Client: What is the target, and where does the antibody sit?

Consultant: It is a PemK/MazF family toxin from a type II toxin-antitoxin system of Brevundimonas. The site combines its N-terminus, nearby strands and several loops.

Client: These are my sequences, numbered sequentially along each chain.

Target: MNRGDIITVAVSGDHGKPRPAVVVQADIVQTGTILVCLMTSDTEKTAPYRLLLQPTPSNGLRKPSLVQADKIYPIALARCGEVIGCLDQTERAMLDLHLLFVLGLGVE

Starting Fv: VH: EVQLVESGGNLVQPGGSLRLSCEVSGFTVSEFSMSWVRQAPGQGLEWLSIIFVLGNEFYAESVKDRFTISRPDSKNTLYLQMNSLRAEDTGTYFCARSWRTYLSFSDVWGQGTTVTVSS VL: DIQMTQSPSSLSASVGDRVTITCQASQDIRNRLNWYQQKPGKAPKLLIYGANKLQTGVSSKFSGSGSGTHFTLTISSLQPEDIATYYCQQSYPARRSFGGGTKVEIK

Predicted complex (target, then binder):
Amino acid sequence: MNRGDIITVAVSGDHGKPRPAVVVQADIVQTGTILVCLMTSDTEKTAPYRLLLQPTPSNGLRKPSLVQADKIYPIALARCGEVIGCLDQTERAMLDLHLLFVLGLGVE
Amino acid sequence: EVQLVESGGNLVQPGGSLRLSCEVSGFTVSEFSMSWVRQAPGQGLEWLSIIFVLGNEFYAESVKDRFTISRPDSKNTLYLQMNSLRAEDTGTYFCARSWRTYLSFSDVWGQGTTVTVSS
Amino acid sequence: DIQMTQSPSSLSASVGDRVTITCQASQDIRNRLNWYQQKPGKAPKLLIYGANKLQTGVSSKFSGSGSGTHFTLTISSLQPEDIATYYCQQSYPARRSFGGGTKVEIK
Repeated sequence: MNRGDIITVAVSGDHGKPRPAVVVQADIVQTGTILVCLMTSDTEKTAPYRLLLQPTPSNGLRKPSLVQADKIYPIALARCGEVIGCLDQTERAMLDLHLLFVLGLGVE
Repeated sequence: EVQLVESGGNLVQPGGSLRLSCEVSGFTVSEFSMSWVRQAPGQGLEWLSIIFVLGNEFYAESVKDRFTISRPDSKNTLYLQMNSLRAEDTGTYFCARSWRTYLSFSDVWGQGTTVTVSS
Repeated sequence: DIQMTQSPSSLSASVGDRVTITCQASQDIRNRLNWYQQKPGKAPKLLIYGANKLQTGVSSKFSGSGSGTHFTLTISSLQPEDIATYYCQQSYPARRSFGGGTKVEIK
């Protein structure tokens, strides 16, 4: 898995419904878990820390979705599903700005 | 027991249409990613399409806009709708289940159904 | 799309020989490479996933190695039941592709 990949994750136990998430962990960091931002298709929940993505062939989304930069989770590799798409360069740059905002990093 | 059985292969003319079925037993088709792979006579394997657990679909360029993968909830069956068929679509068509880890590999295969496209 | 170049296209070896098959990807696929065995008239069978992980129920005479763009399948001691065509397949990110296959025969 690489940073910017869109994967499925099992958030709640073995019987939990899989959910889409974006990998936000640097590729070189290998700790046995992977940091992800959860996604939702409930696009009514907009916020300055949530990135709206439109479906593209490369990101593989079926409908408009929010990347929730405020919902960063460490997921065990065994609970990570398949890579279903990737963010393009513009989408990654936008997500980076949202993460910087949420984490209080960058120009103060 | 996990099993995949393809059907619907037939002789069809160029420009025609055909729908392949893959009946699934031993698991629920929507809980795994499912793929179609074909093999022309005497040739190698060619990946055609995948439908992921969340319903995202991807296609090989050779079949994009002509083939549609689907798995309606009511039938525990994977389908491949093939339109505008060409001679080069002749071959054996396999369905496969992908294990749902990030390493994504096809752990169970059907035995295949044969499609022949000729005048 | 990622092209997978597999070599050799065919080989012939004696019973007991160590056999090595290689696969090269046109771009970095990390460890997202699988190896399949196909006997004539049969469906493919998974041998190795994630470049080097042995599938349950598969003989330990099969092993995989490599990462990035170069990958190898090794059969430590070739037997008559290993006569088959072997395929590598990449699974990253969402679109797949197979190598051209390697037909393995006994002399």

How should I read your answers?

Consultant: Every structure and binding effect here is computed, and none is measured. Antibody residues are marked VH or VL; unmarked residues are the target's.

Client: With the starting design as the running best, what does VL R96L do?

Consultant: Predicted affinity is much lower. VL R96, in CDR-L3, forms a salt bridge with E82, and with leucine no reliable pose emerges. The likely cost is leaving that carboxylate without its positive partner.

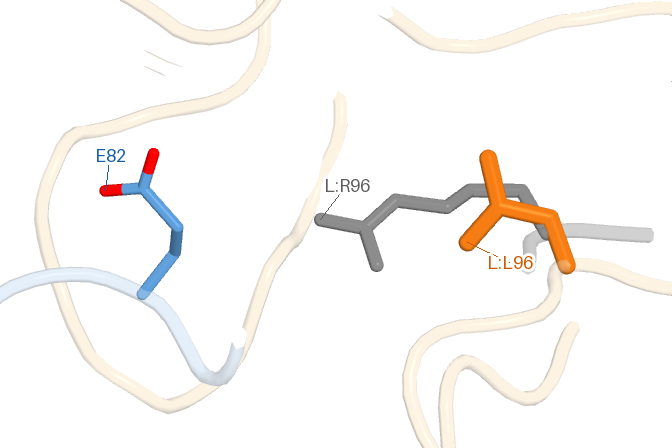
VL R96L beside E82, with the old side chain gray, the new one orange and target residues blue. These views use one predicted model apiece and draw its polar contacts as dashes; only those that persist from model to model count as bonds in the text.

Client: What about VH Y102S + VL Y92R?

Consultant: The pair is predicted to be very damaging. VH Y102, in CDR-H3, rests against M1 and C80 and makes a backbone hydrogen bond with C80. VL Y92, in CDR-L3, hydrogen-bonds to N2 and D5 and lies against D5 and V83. The variant has no dependable pose; losing either ring's packing could be responsible.

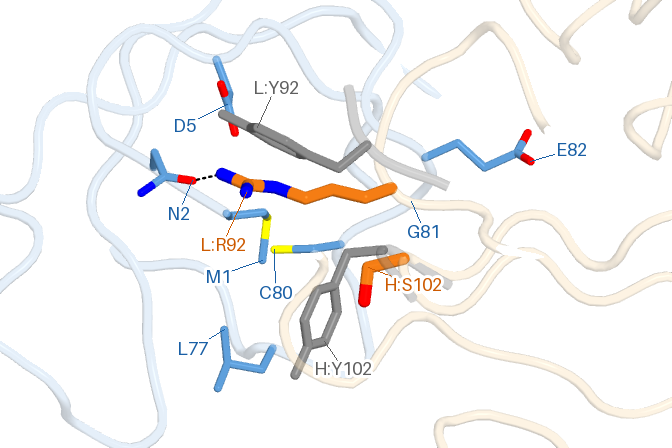
VH Y102S + VL Y92R with M1, N2, D5 and C80.

Client: And VH Y102V + VH S104N?

Consultant: Predicted affinity decreases sharply, and the complex cannot be placed with confidence. Valine offers M1 and C80 less surface than tyrosine, while asparagine may be too long to copy the hydrogen bond from VH S104 to E82. The effects cannot be separated.

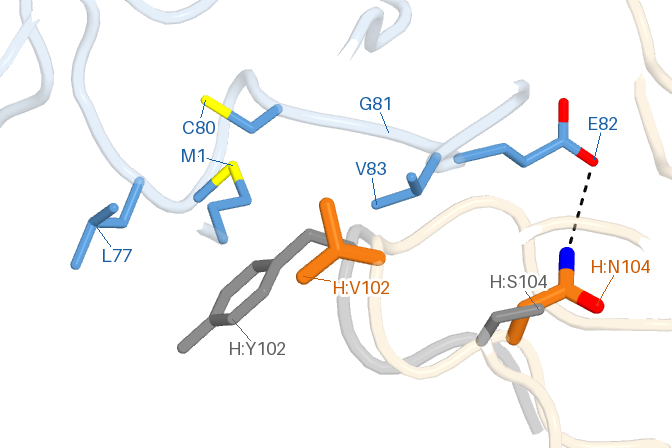
VH Y102V + VH S104N with M1, C80 and E82.

Client: How does VH F52N fare?

Consultant: Predicted binding is greatly reduced. This CDR-H2 ring lies against E82 and I84, and asparagine gives no trustworthy pose. A small polar group presumably cannot replace that broad nonpolar face.

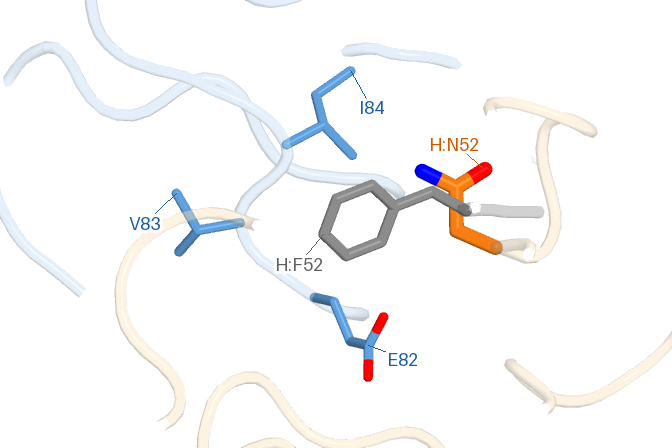
VH F52N with E82, V83 and I84.

Client: What happens with VH S33N + VH G55V?

Consultant: Predicted affinity is far lower, with the pose unresolved. VH S33, in CDR-H1, hydrogen-bonds to E82, and the VH G55 backbone to R62. Asparagine may crowd E82, or valine may strain a turn that suits glycine.

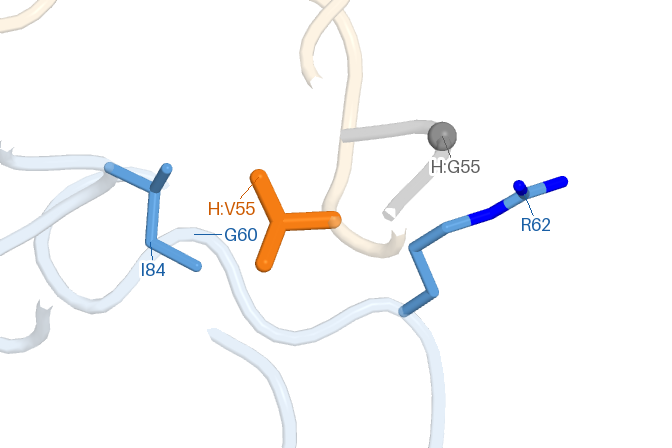
VH G55V laid onto the earlier design's pose, with G60, R62 and I84.

Client: And VH V53I + VH F58Y, both in CDR-H2?

Consultant: Predicted affinity increases, making this the running best. VH I53 contacts P18 as valine does. VH Y58 keeps the packing on G60 and I84 and adds hydrogen bonds to their backbones, although VL A94 loses contact with I84. The new hydroxyl plausibly helps, but neither swap appears alone.

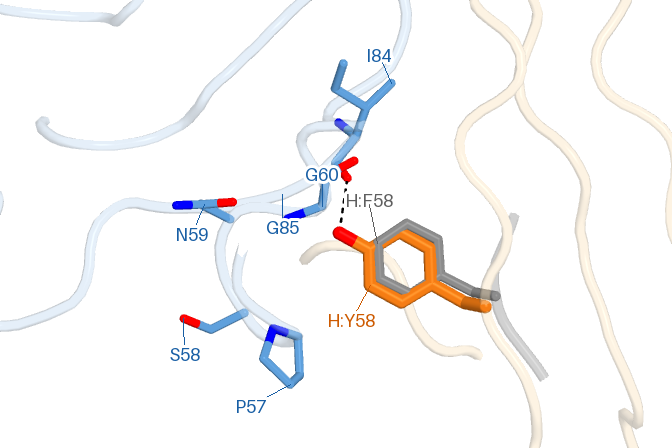
VH F58Y with G60, I84 and G85.

Client: From there, what about VH F52L + VH T101W?

Consultant: Predicted binding is severely reduced, and no convincing pose remains. Leucine is nonpolar but lacks the flat ring that covers E82 and I84. VH T101 only grazes C80, G81 and E82, so tryptophan may not fit. Either could explain the drop.

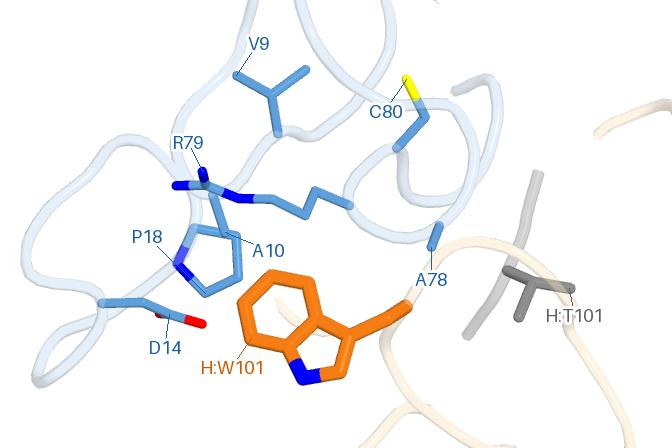
VH T101W with A10, P18, R79 and C80.

Client: And VH F52S + VL P93A?

Consultant: This is predicted to be highly damaging, leaving the pose uncertain. Serine again removes the ring from E82 and I84. VL P93 only brushes V83 and C86, but its rigidity may shape CDR-L3, so it could share the blame.

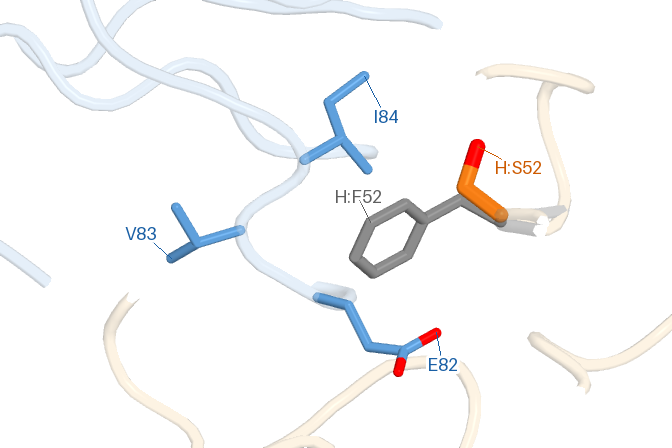
VH F52S laid onto the earlier design's pose, with E82, V83 and I84.

Client: What do VH R100N + VH T101S do?

Consultant: Predicted binding is improved, and both join the running best. These CDR-H3 positions skim the target around G81 and E82 before and after. Meanwhile, VH Y102 loses its packing on C80, VL R30 its hydrogen bond to N2, and VL R32 its contact with M1. The contacts do not explain the gain.

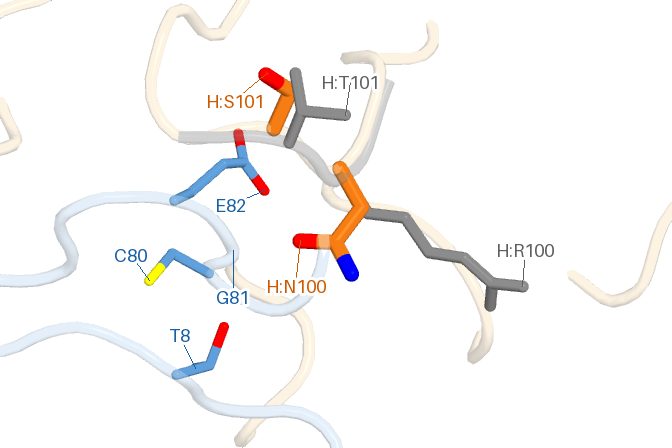
VH R100N + VH T101S with T8, C80, G81 and E82.

Client: How about VH L54F + VH Y58F?

Consultant: Predicted affinity decreases steeply, with no credible pose. VH L54 nestles against T8, P18 and P20, and its backbone bonds to R62. VH Y58F removes the hydroxyl that reaches the G60 and I84 backbones. Since the starting design holds a pose with VH F58, crowding by VH F54 is the stronger suspect.

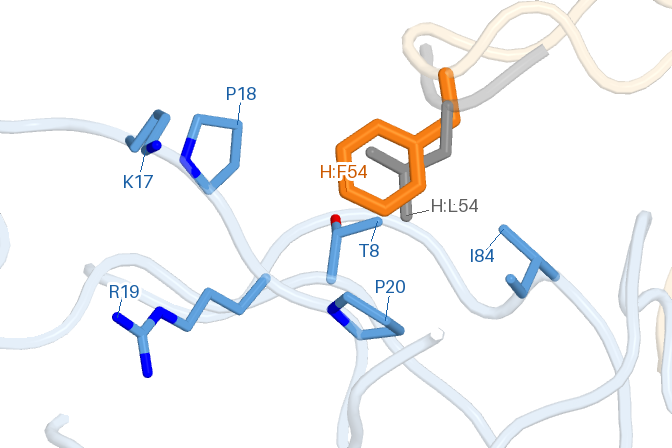
VH L54F with T8, P18 and P20.

Client: And VH W99D + VL N52S?

Consultant: The pair is predicted to be advantageous and enters the running best. VH 99 hardly meets E82 in either form, and VL 52, in CDR-L2, has no lasting target contact. Elsewhere, VH N100 gains a backbone hydrogen bond with E82, and VL R30 and VL Y92 gain bonds to N2. VH Y102 loses a backbone bond with G81, and VL R30 its packing on N2. The benefit may be indirect, through loop shape.

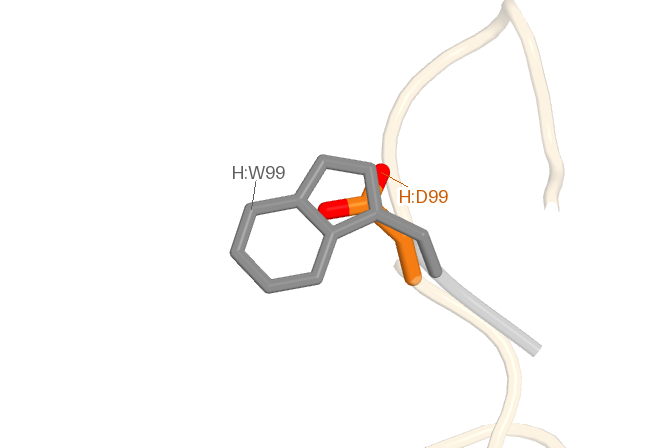
VH W99D, with no target residue close enough to draw.

Client: What comes of VH S33R + VH I53H?

Consultant: Predicted affinity is much lower, and the pose is undetermined. Arginine could pair with E82 in principle, but may be too bulky where serine supplies a short hydrogen bond. Histidine also brings polarity to VH 53, which lightly touches T8 and P18. Neither effect is isolated.

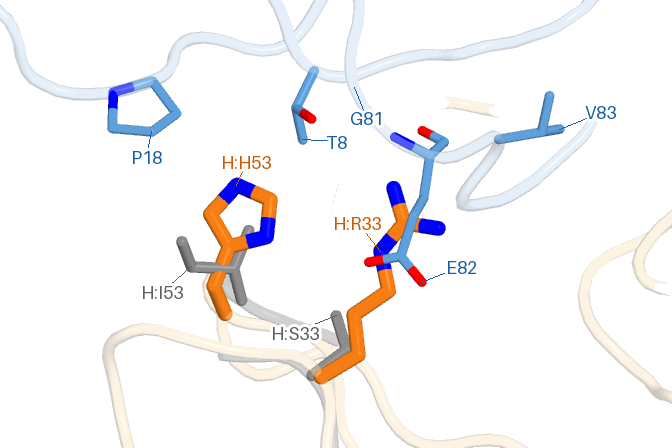
VH S33R + VH I53H laid onto the earlier design's pose, with T8, P18 and E82.

Client: What about VH N56M + VL R30V?

Consultant: Predicted binding is reduced, so neither is kept. In CDR-H2, VH M56 trades a hydrogen bond to the G60 backbone for packing on G60 and I84. In CDR-L1, VL V30 trades a hydrogen bond to N2 and a salt bridge with D27 for packing on M1 and N2. Either trade could be costly.

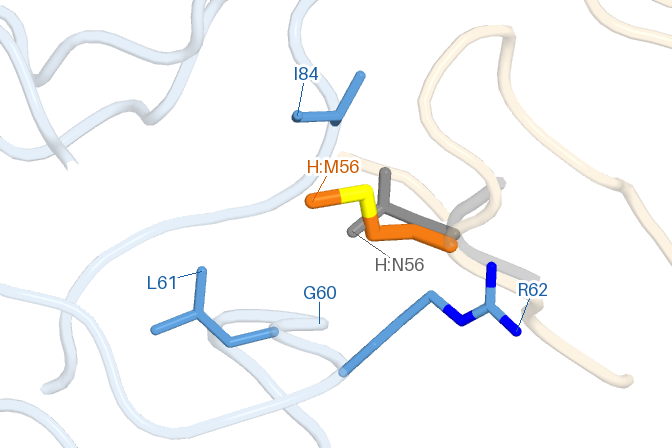
VH N56M with G60, R62 and I84.

Client: And VL R30L alone?

Consultant: Predicted affinity is higher, and this becomes the running best. Leucine gives up the same bonds to N2 and D27 and settles against M1 and N2, so nonpolar packing apparently suits this spot. That points to VH N56M in the previous design, though the shorter valine may also pack less well.

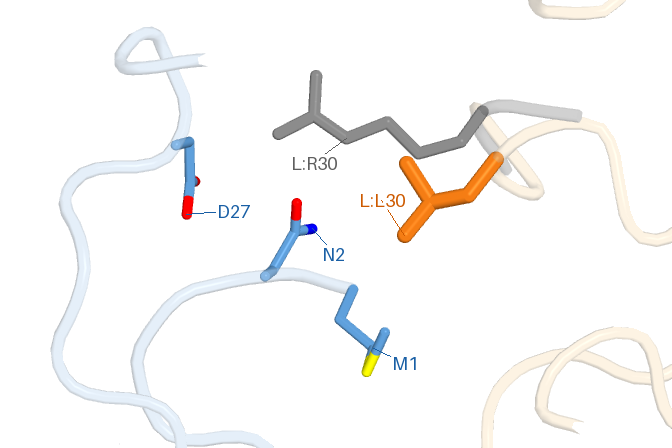
VL R30L with M1, N2 and D27.

Client: What about VH G55P + VH Y58R?

Consultant: Predicted affinity decreases, and the running best stands. VH G55 only grazes R62, whereas VH P55 bonds to it through the backbone as VH L54 loses its own such bond. VH R58 hydrogen-bonds to the backbones of P57, S58 and I84 but loses tyrosine's packing on I84. VH E57 gains a salt bridge with R62, and VH S98 a bond to E82. The added polar contacts may not repay the lost ring or a stiffened turn.

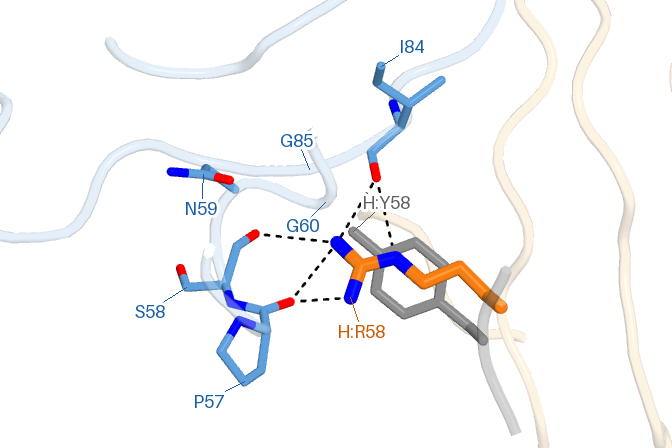
VH Y58R with P57, S58 and I84.

Client: Which design is best overall?

Consultant: The one carrying VH V53I + VH F58Y + VH W99D + VH R100N + VH T101S + VL R30L + VL N52S. Its predicted affinity is far higher than the starting design's, and its interface is confidently modelled.

Final Fv: VH: EVQLVESGGNLVQPGGSLRLSCEVSGFTVSEFSMSWVRQAPGQGLEWLSIIFILGNEYYAESVKDRFTISRPDSKNTLYLQMNSLRAEDTGTYFCARSDNSYLSFSDVWGQGTTVTVSS VL: DIQMTQSPSSLSASVGDRVTITCQASQDILNRLNWYQQKPGKAPKLLIYGASKLQTGVSSKFSGSGSGTHFTLTISSLQPEDIATYYCQQSYPARRSFGGGTKVEIK

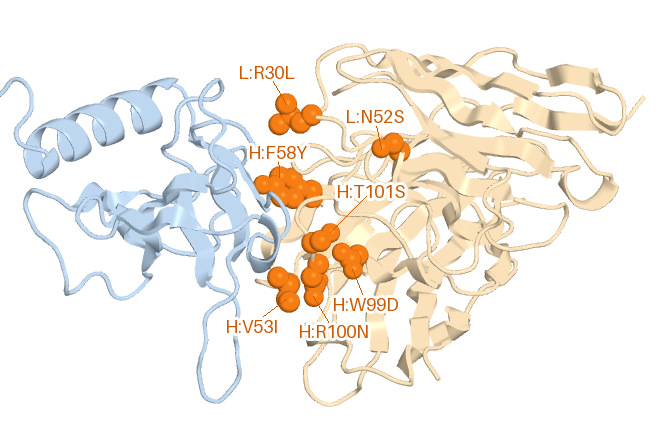
The final complex, with the target pale blue, the binder pale orange and side chains that differ from the start as orange spheres.

Client: So what does this target want from a binder?

Consultant: The predictions favor surrounding E82 with a positive charge at VL R96, small hydroxyls at VH S33 and VH S104, and the backbone of VH N100. They favor rings at VH F52 and VH Y58 against I84, VH Y102 against M1 and C80, and VL Y92 against D5 and V83. Aliphatic side chains suit VH 53 and VH 54 near P18, as leucine suits VL 30 beside M1, while VH N56 offers a hydrogen bond to the G60 backbone.

They argue against removing the E82 salt bridge, shrinking the rings, or adding bulk at VH 33, VH 54, VH 55 or VH 101. Only VL R96, VH F52 and VL R30 are swapped alone, so the other preferences are less certain.